A nanobody against the endoribonuclease VapD

The target, VapD: MHAIAFDMDTDTLKKTYGAESYNNAYADIRKVLAKHGFEWQQGSVYFGEPKTVDSVKCVLAAMDLARTYPWFSLAVRDIRMLRIEERSDLMAAVKDAVR

The starting nanobody: EVQLVESGGGVVQPGGSLRLSCAASGFIFRLAILYWYRQAAGIERELIASILNGYKPGYVDSVKGRFTISRDNSENTMYLQMNSLRAEDTGLYYCAKATVSDDGNTITISRRNAVWGQGTLVTVSS

Structure prediction before any mutation:
């Protein structure tokens, strides 16, 4: 499974997107990432659909953000593509241990 | 070794123009994300423009319409054309390059840890 995580410079968003409306930039980002098979998790972290999203699709999604929104490449401080080899549901394990 | 060297700064009157250059070496120029920053006295460096090959340049509102970022991949040089200069444009102008790292599991593209030039001084005075 793959994830995209990014850190936005809020001051730069205000100077490029708009001082009062800059929170709408996150909705715009979400729409583009959803088109590429990414689902919002928390903050600026998105998980790619395991069957369809690989490392190439992560790069294409980041490039589509930069192409679609000139403010994105200015405002992002860091963007990370993460490979997640194992994911565990801790709650299920806790329930089994109580039995 | 990554090197960035700015030039073209000088003294101009309000309404004047300057063209800054950033000569680059030590990396694949056409693949890099490049920026211009500026720093007025007593203020932190301010990001003003970005360029990535094949994409529309980005500008902060304070320079949009007056400044144009461009590059020449054959000369490994980035430019900033500054028109309609104002007193508030006075400052030290830096070019910068985003860093890219890959530890096998995570690819990070970072503006926060950019590589910087030494800067070129622009003075706009009446």
């Amino acid at each position: 499974m793959h994830a995209i995580a990014f850190d936005m410079d809020t001051d730069t968003l205000k100077k490029t997107y708009g001082a009062e409306s800059y929170n709408n930039a996150y909705a715009d980002i979400r729409k583009v990432l959803a088109k590429h098979g990414f689902e919002w998790q928390q903050g600026s972290v998105y998980f790619g659909e395991p069957k369809t999203v690989d490392s190439v699709k992560c790069v294409l999604a980041a490039m589509d953000l930069a192409r679609t929104y000139p403010w994105f490449s200015l405002a992002v401080r860091d963007i990370r593509m993460l490979r997640i080899e194992e994911r565990s549901d801790l709650m299920a394990a806790v329930k089994d241990a109580v039995r | 070794e990554v090197q960035l060297v700015e030039s073209g700064g000088g003294v101009v009157q309000p309404g004047g123009s300057l063209r800054l250059s950033c000569a680059a070496s030590g990396f694949i120029f056409r693949l890099a994300i490049l920026y211009w920053y500026r720093q007025a006295a007593g203020i932190e460096r301010e990001l003003i423009a970005s360029i990535l090959n094949g994409y529309k340049p980005g500008y902060v509102d304070s320079v949009k319409g007056r400044f144009t970022i461009s590059r020449d991949n054959s000369e490994n040089t980035m430019y900033l054309q500054m028109n309609s200069l104002r007193a508030e444009d006075t400052g030290l102008y830096y070019c910068a390059k985003a860093t890219v790292s890959d530890d096998g599991n995570t690819i990070t593209i970072s503006r926060r840890n950019a590589v910087w030039g030494q800067g070129t001084l622009v003075t706009v005075s009446s």

The site had a strand region and a helical region. The binder's CDR3 ran along the target strand from Arg77 to Arg83, pairing backbone with backbone, while its arginines formed salt bridges with target Asp7, Asp9 and Asp78. CDR2 and nearby framework residues covered a largely helical surface that included target Lys15, Met63, Ala66, Arg67, Pro70, Ser73 and Leu74.

Residues are numbered sequentially along each chain, without an antibody numbering scheme. All structures described here, and all gains, losses and neutral effects, are computational estimates rather than measurements. Each design was compared with the baseline, the best design up to that point.

The first design made the CDR2 swap Tyr55Gly, and predicted binding to the target got better. The tyrosine had rested against target Met63, Ala66 and Arg67, whereas glycine made no lasting contact. Instead, binder Leu52 settled against target Ala66 and Arg67, and binder Lys56 left target Pro70 and hydrogen-bonded to the Arg67 backbone. Farther away, binder Ile109 lost its packing against target Ile79. Removing the bulky ring and freeing the backbone may have let the rest of CDR2 fit the helix better. This design became the baseline.

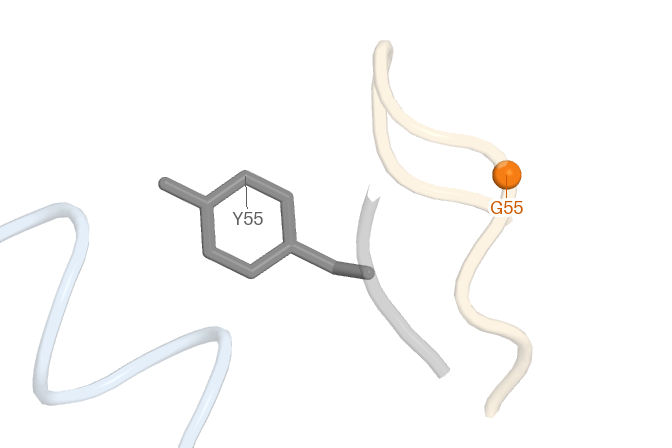
The Tyr55Gly swap, with the old binder laid onto the new pose, the old residue gray and the new one orange; target residues, blue in the close-ups, are too distant to be drawn here. These views use one predicted model apiece and draw its polar contacts as dashes; some don't hold up in repeat predictions, and the text doesn't count them.

For the binder in complex with VapD, Arg111Trp was predicted to be a strongly affinity-reducing change. This CDR3 arginine had formed a salt bridge with target Asp9, hydrogen-bonded to the backbone of Leu74 and Val76, and paired its own backbone with that of Arg77. The variant could not be placed on the target with confidence. Tryptophan has neither the positive charge nor the fan of hydrogen-bond donors that this polar spot appeared to need.

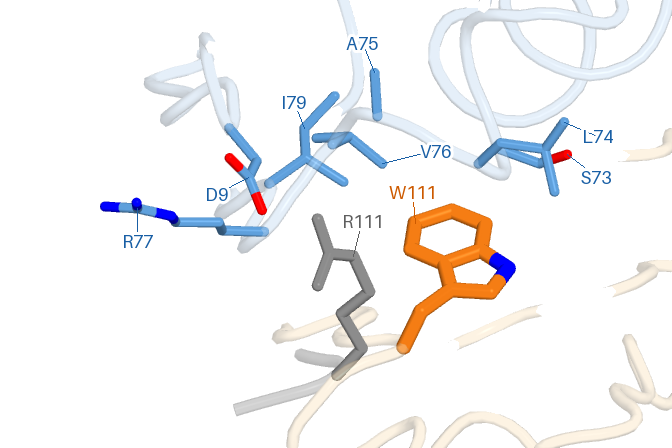
Arg111Trp beside target Asp9, Leu74, Val76 and Arg77.

Once Ile28Thr was introduced into CDR1, the binder was expected to hold the target about as before. Neither residue kept up a contact with VapD, so the shift toward a more polar side chain probably had little to act on. The swap was not retained.

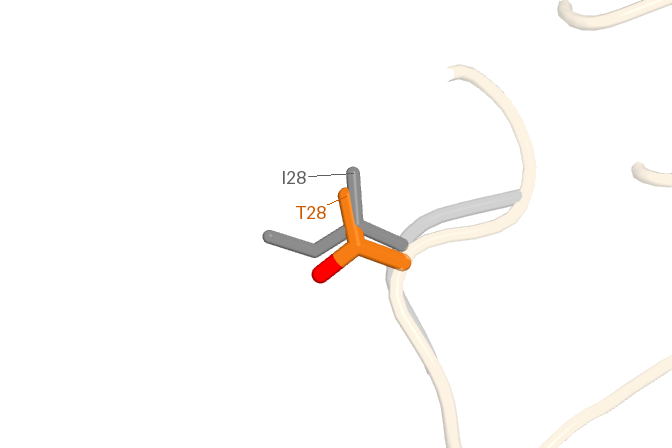
Ile28Thr, with no target residue near enough to be drawn.

Computed affinity after Ile107Tyr stood roughly level with that of the baseline. At this CDR3 position, both residues lay against target Met81 and made a backbone hydrogen bond with it. The position seemed to have room for an aromatic ring without profiting from it in this setting, and isoleucine stayed.

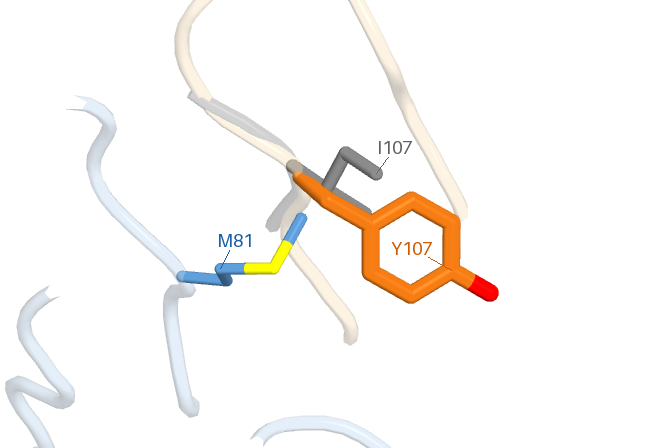
Ile107Tyr next to target Met81.

Modelling suggested that the neighbouring swap, Thr108Ile, greatly hindered recognition of the target. Threonine had packed against target Arg80, and with isoleucine no reliable complex emerged. Both residues branch at the beta carbon and suit a strand, so the likelier trouble was the extra bulk or the loss of a hydroxyl beside a charged side chain.

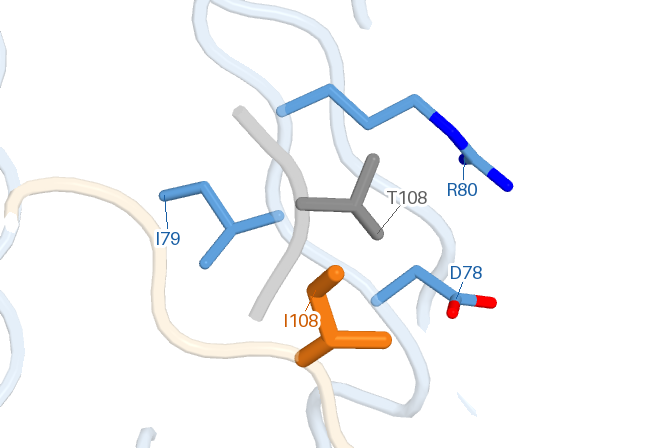
Thr108Ile laid onto the earlier design's pose, with target Asp78, Ile79 and Arg80.

When it came to Asn105Gln in CDR3, predicted binding got much worse. The asparagine had paired with target Arg83 at the end of the strand, and the variant's position on VapD was uncertain. That hydrogen bond involved only backbone atoms, which glutamine also has, so the contacts did not explain why an extra methylene cost so much.

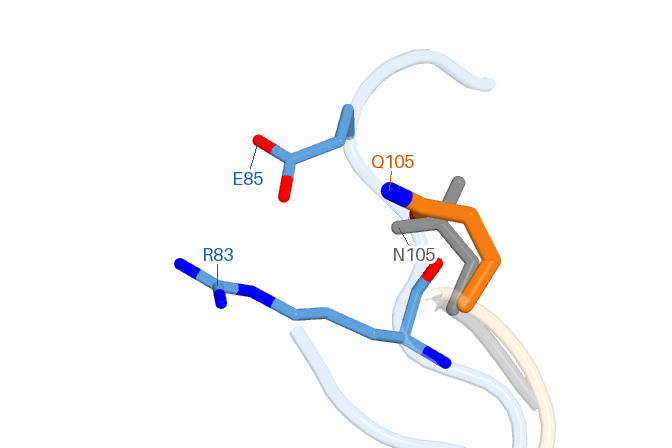
Asn105Gln with target Arg83 and Glu85.

In the modelled complex, the CDR2 swap Ser50Thr was a change that sharply reduced affinity. Serine had hydrogen-bonded to target Ser73 and nestled against Leu74. Threonine kept the hydroxyl, yet yielded no trustworthy binding geometry. Its methyl group branches off close to the backbone, where it may have crowded its neighbours or forced an awkward orientation.

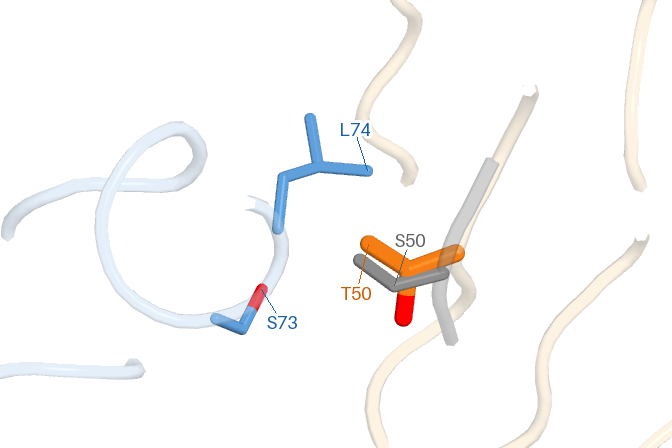
Ser50Thr beside target Ser73 and Leu74.

With Gly58Glu in place, the binder was predicted to hold the target far more loosely. This CDR2 glycine had only grazed target Pro70 and Leu74, and the variant found no convincing fit. Glutamate would bring both bulk and charge to a nonpolar patch. A glycine with little contact can still matter for the space it leaves or the backbone shape it allows.

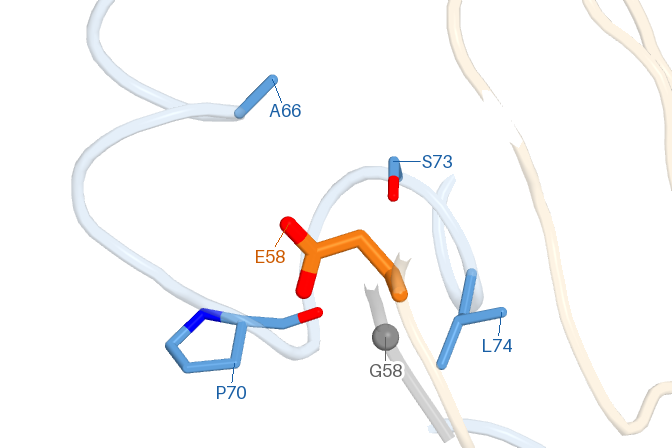
Gly58Glu among target Ala66, Pro70, Ser73 and Leu74.

Expected affinity after Tyr35Leu stood far below that of the baseline. The CDR1 tyrosine had made only glancing contact with target Ser73, but the leucine design gave no dependable complex. So light a contact hardly accounted for the loss, though the ring or its hydroxyl might have supported the binding surface.

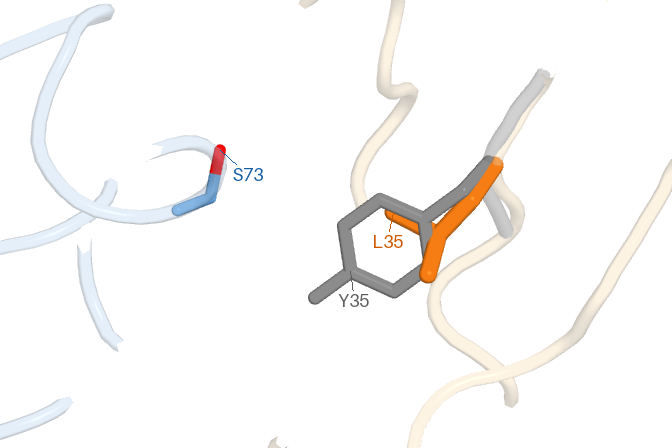
Tyr35Leu laid onto the earlier design's pose, with target Ser73.

The calculations suggested that Tyr35Phe, at the same position, severely hindered recognition. Again the binder could not be positioned reliably. Since phenylalanine preserves the ring, the two swaps together pointed to the tyrosine hydroxyl, perhaps as a polar partner near target Ser73 or within the nanobody itself.

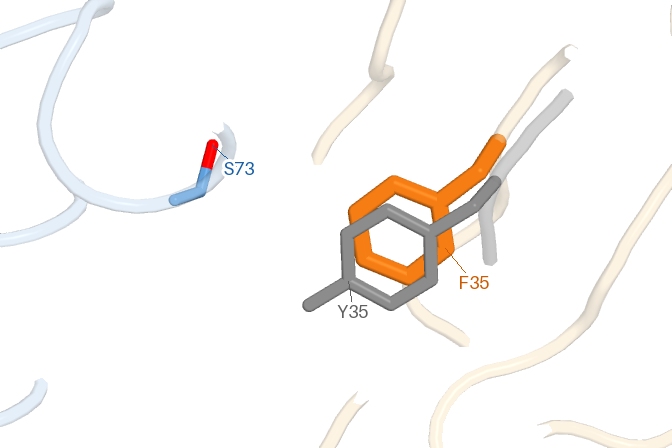
Tyr35Phe next to target Ser73.

As for Thr106Trp in CDR3, modelled binding got much worse. Like binder Thr108, this threonine had leaned on target Arg80, and its replacement left the binding arrangement unresolved. Tryptophan can stack well on arginine, but here its large ring may not have fitted beside the paired strands. The baseline still carried Tyr55Gly alone.

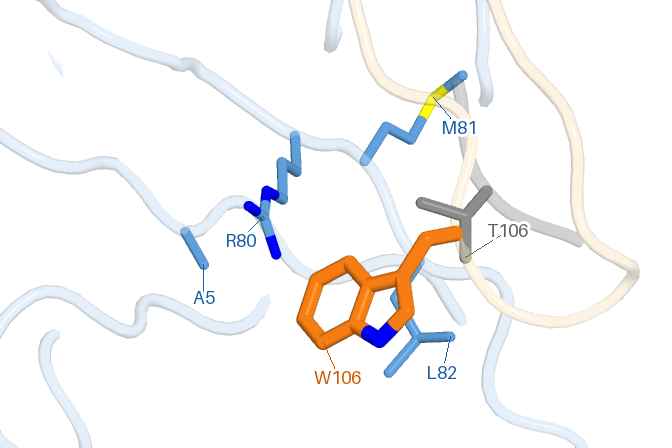
Thr106Trp with target Ala5, Arg80, Met81 and Leu82.

For the bound nanobody, the CDR2 swap Lys56Pro was predicted to be an affinity-enhancing change. Lysine had lain along target Arg67 and hydrogen-bonded to its backbone, whereas proline sat against target Pro70. Binder Asn53 gained a backbone hydrogen bond to Arg67, and binder Ile109 reached target Met81, while binder Val60 lost touch with target Thr16. Proline may have steadied the loop next to the flexible Gly55 while offering Pro70 a compact nonpolar partner. The swap was carried forward with Tyr55Gly.

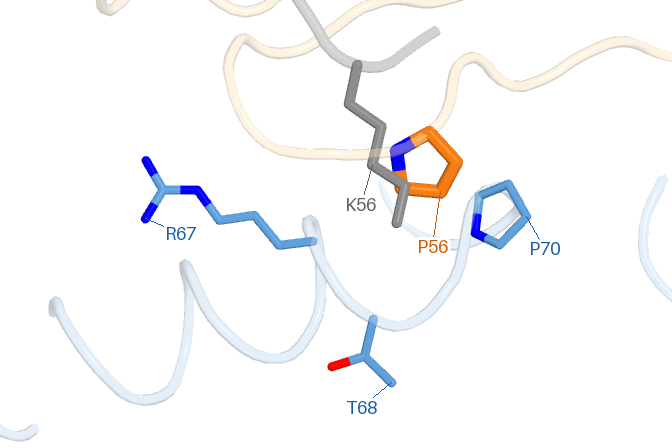
Lys56Pro beside target Arg67, Thr68 and Pro70.

Once Ser50Met was introduced, the design was expected to bind about as tightly as before. Methionine gave up the hydrogen bond to target Ser73 and spread across Pro70, Ser73 and Leu74. Binder Tyr35 lost a hydrogen bond to the Ser73 backbone that it made in this baseline, while binder Arg112 gained backbone pairing with target Arg77. The gains and losses may have cancelled. Tolerance of this longer side chain suggested that threonine's difficulty had been its branching more than its size, although the baselines differed. Serine was kept.

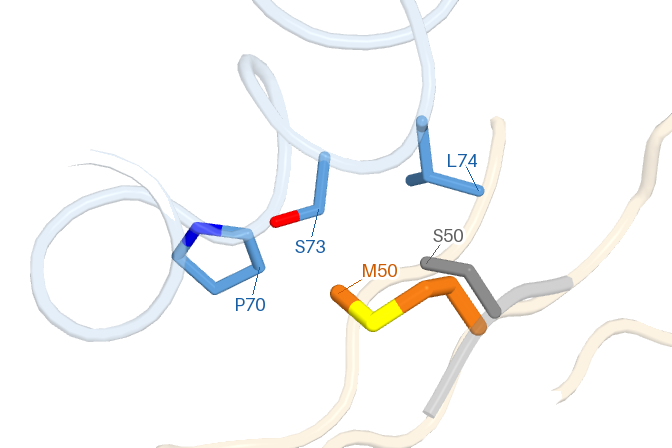
Ser50Met with target Pro70, Ser73 and Leu74.

Predicted affinity after Ile109Met in CDR3 stood below that of the baseline. The backbone hydrogen bond with target Ile79 survived, and side-chain packing moved from target Met81 to Ile79. Branched isoleucine favours an extended strand, and the more flexible methionine may have held this segment less firmly. The swap was dropped.

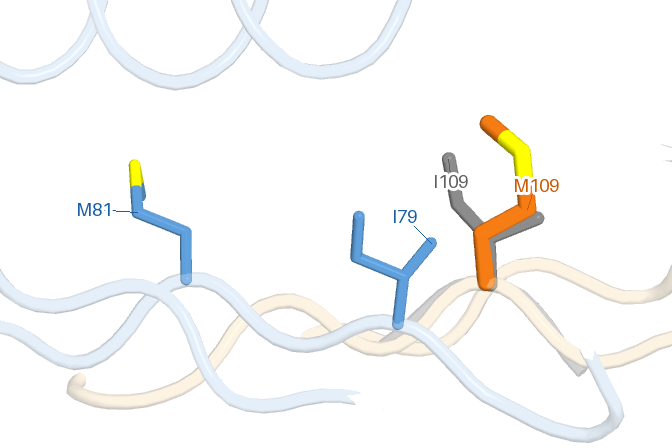
Ile109Met beside target Ile79 and Met81.

Modelling suggested that Ile107Tyr, now made on the baseline containing Pro56, enhanced recognition of the target. Tyrosine again preserved the backbone hydrogen bond and the packing with target Met81, while binder Ile109 lost its contact with that methionine. Aromatic rings often pair well with methionine, but the contacts did not explain the gain. Since the same swap had been neutral before Lys56Pro, its value appeared to depend on the rest of the binder. This design became the baseline.

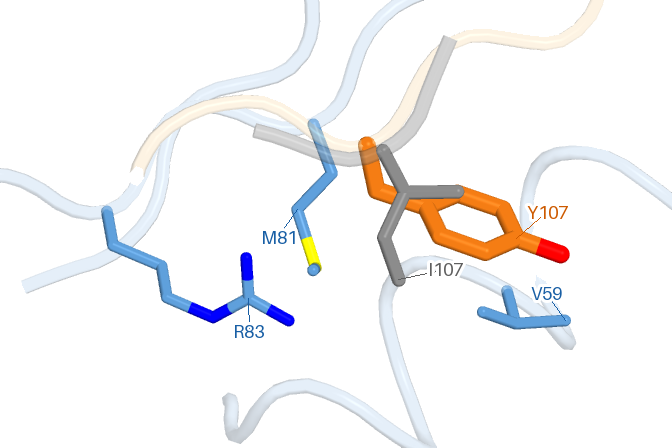
Ile107Tyr with target Val59, Met81 and Arg83.

When it came to Gly58Tyr in CDR2, computed binding got far worse. Where glycine had just brushed target Pro70 and Leu74, tyrosine left no credible placement for the binder. An uncharged ring had now fared as poorly as glutamate, which made lack of room or a need for glycine's backbone freedom a better explanation than charge alone.

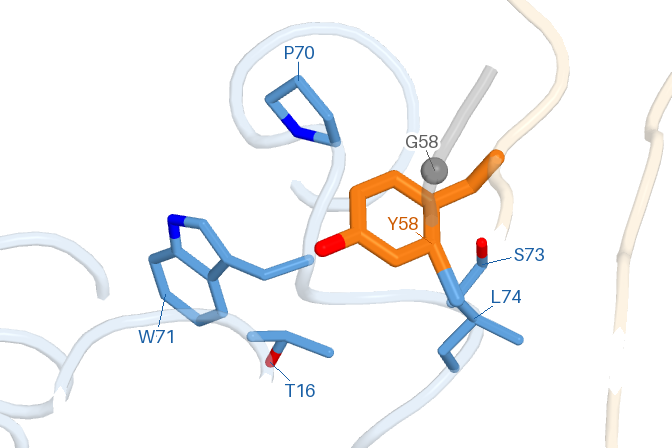
Gly58Tyr among target Thr16, Pro70, Trp71, Ser73 and Leu74.

The best design overall combined Tyr55Gly, Lys56Pro and Ile107Tyr. It was predicted to bind far better than the starting nanobody, although confidence in its modelled interface was only moderate.

Its sequence: EVQLVESGGGVVQPGGSLRLSCAASGFIFRLAILYWYRQAAGIERELIASILNGGPPGYVDSVKGRFTISRDNSENTMYLQMNSLRAEDTGLYYCAKATVSDDGNTYTISRRNAVWGQGTLVTVSS

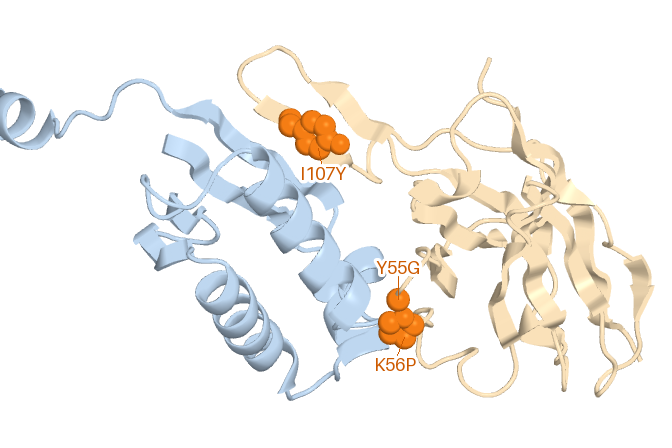
The whole final complex, with the target pale blue, the binder pale orange, and the Tyr55Gly, Lys56Pro and Ile107Tyr positions shown as orange spheres.

The predictions favoured a binder whose CDR3 paired with the VapD strand from Arg77 to Arg83 through the backbones of positions 105, 107, 109 and 111. Along that stretch they preferred asparagine at 105, small polar threonines at 106 and 108 beside target Arg80, and isoleucine at 109. Tyrosine at 107, against target Met81, was preferred once binder Pro56 was present. Binder Arg111 supplied charge and hydrogen bonds around target Asp9, and binder Arg112, which was never varied, met target Asp7 and Asp78.

Against the helical surface, the predictions favoured a compact CDR2, with Gly55 and Pro56 accompanying the approach of binder Leu52 and Asn53 to the target helix bearing Met63, Ala66 and Arg67. Near target Ser73 and Leu74, they favoured tyrosine with its hydroxyl at 35, unbranched serine or methionine at 50, and glycine at 58. They weighed against added bulk at 58, 106 or 108, branching at 50, methionine at 109 and loss of the arginine at 111. They also warned against assuming that a conservative swap is safe, since Asn105Gln, Ser50Thr and Tyr35Phe each carried a large predicted cost.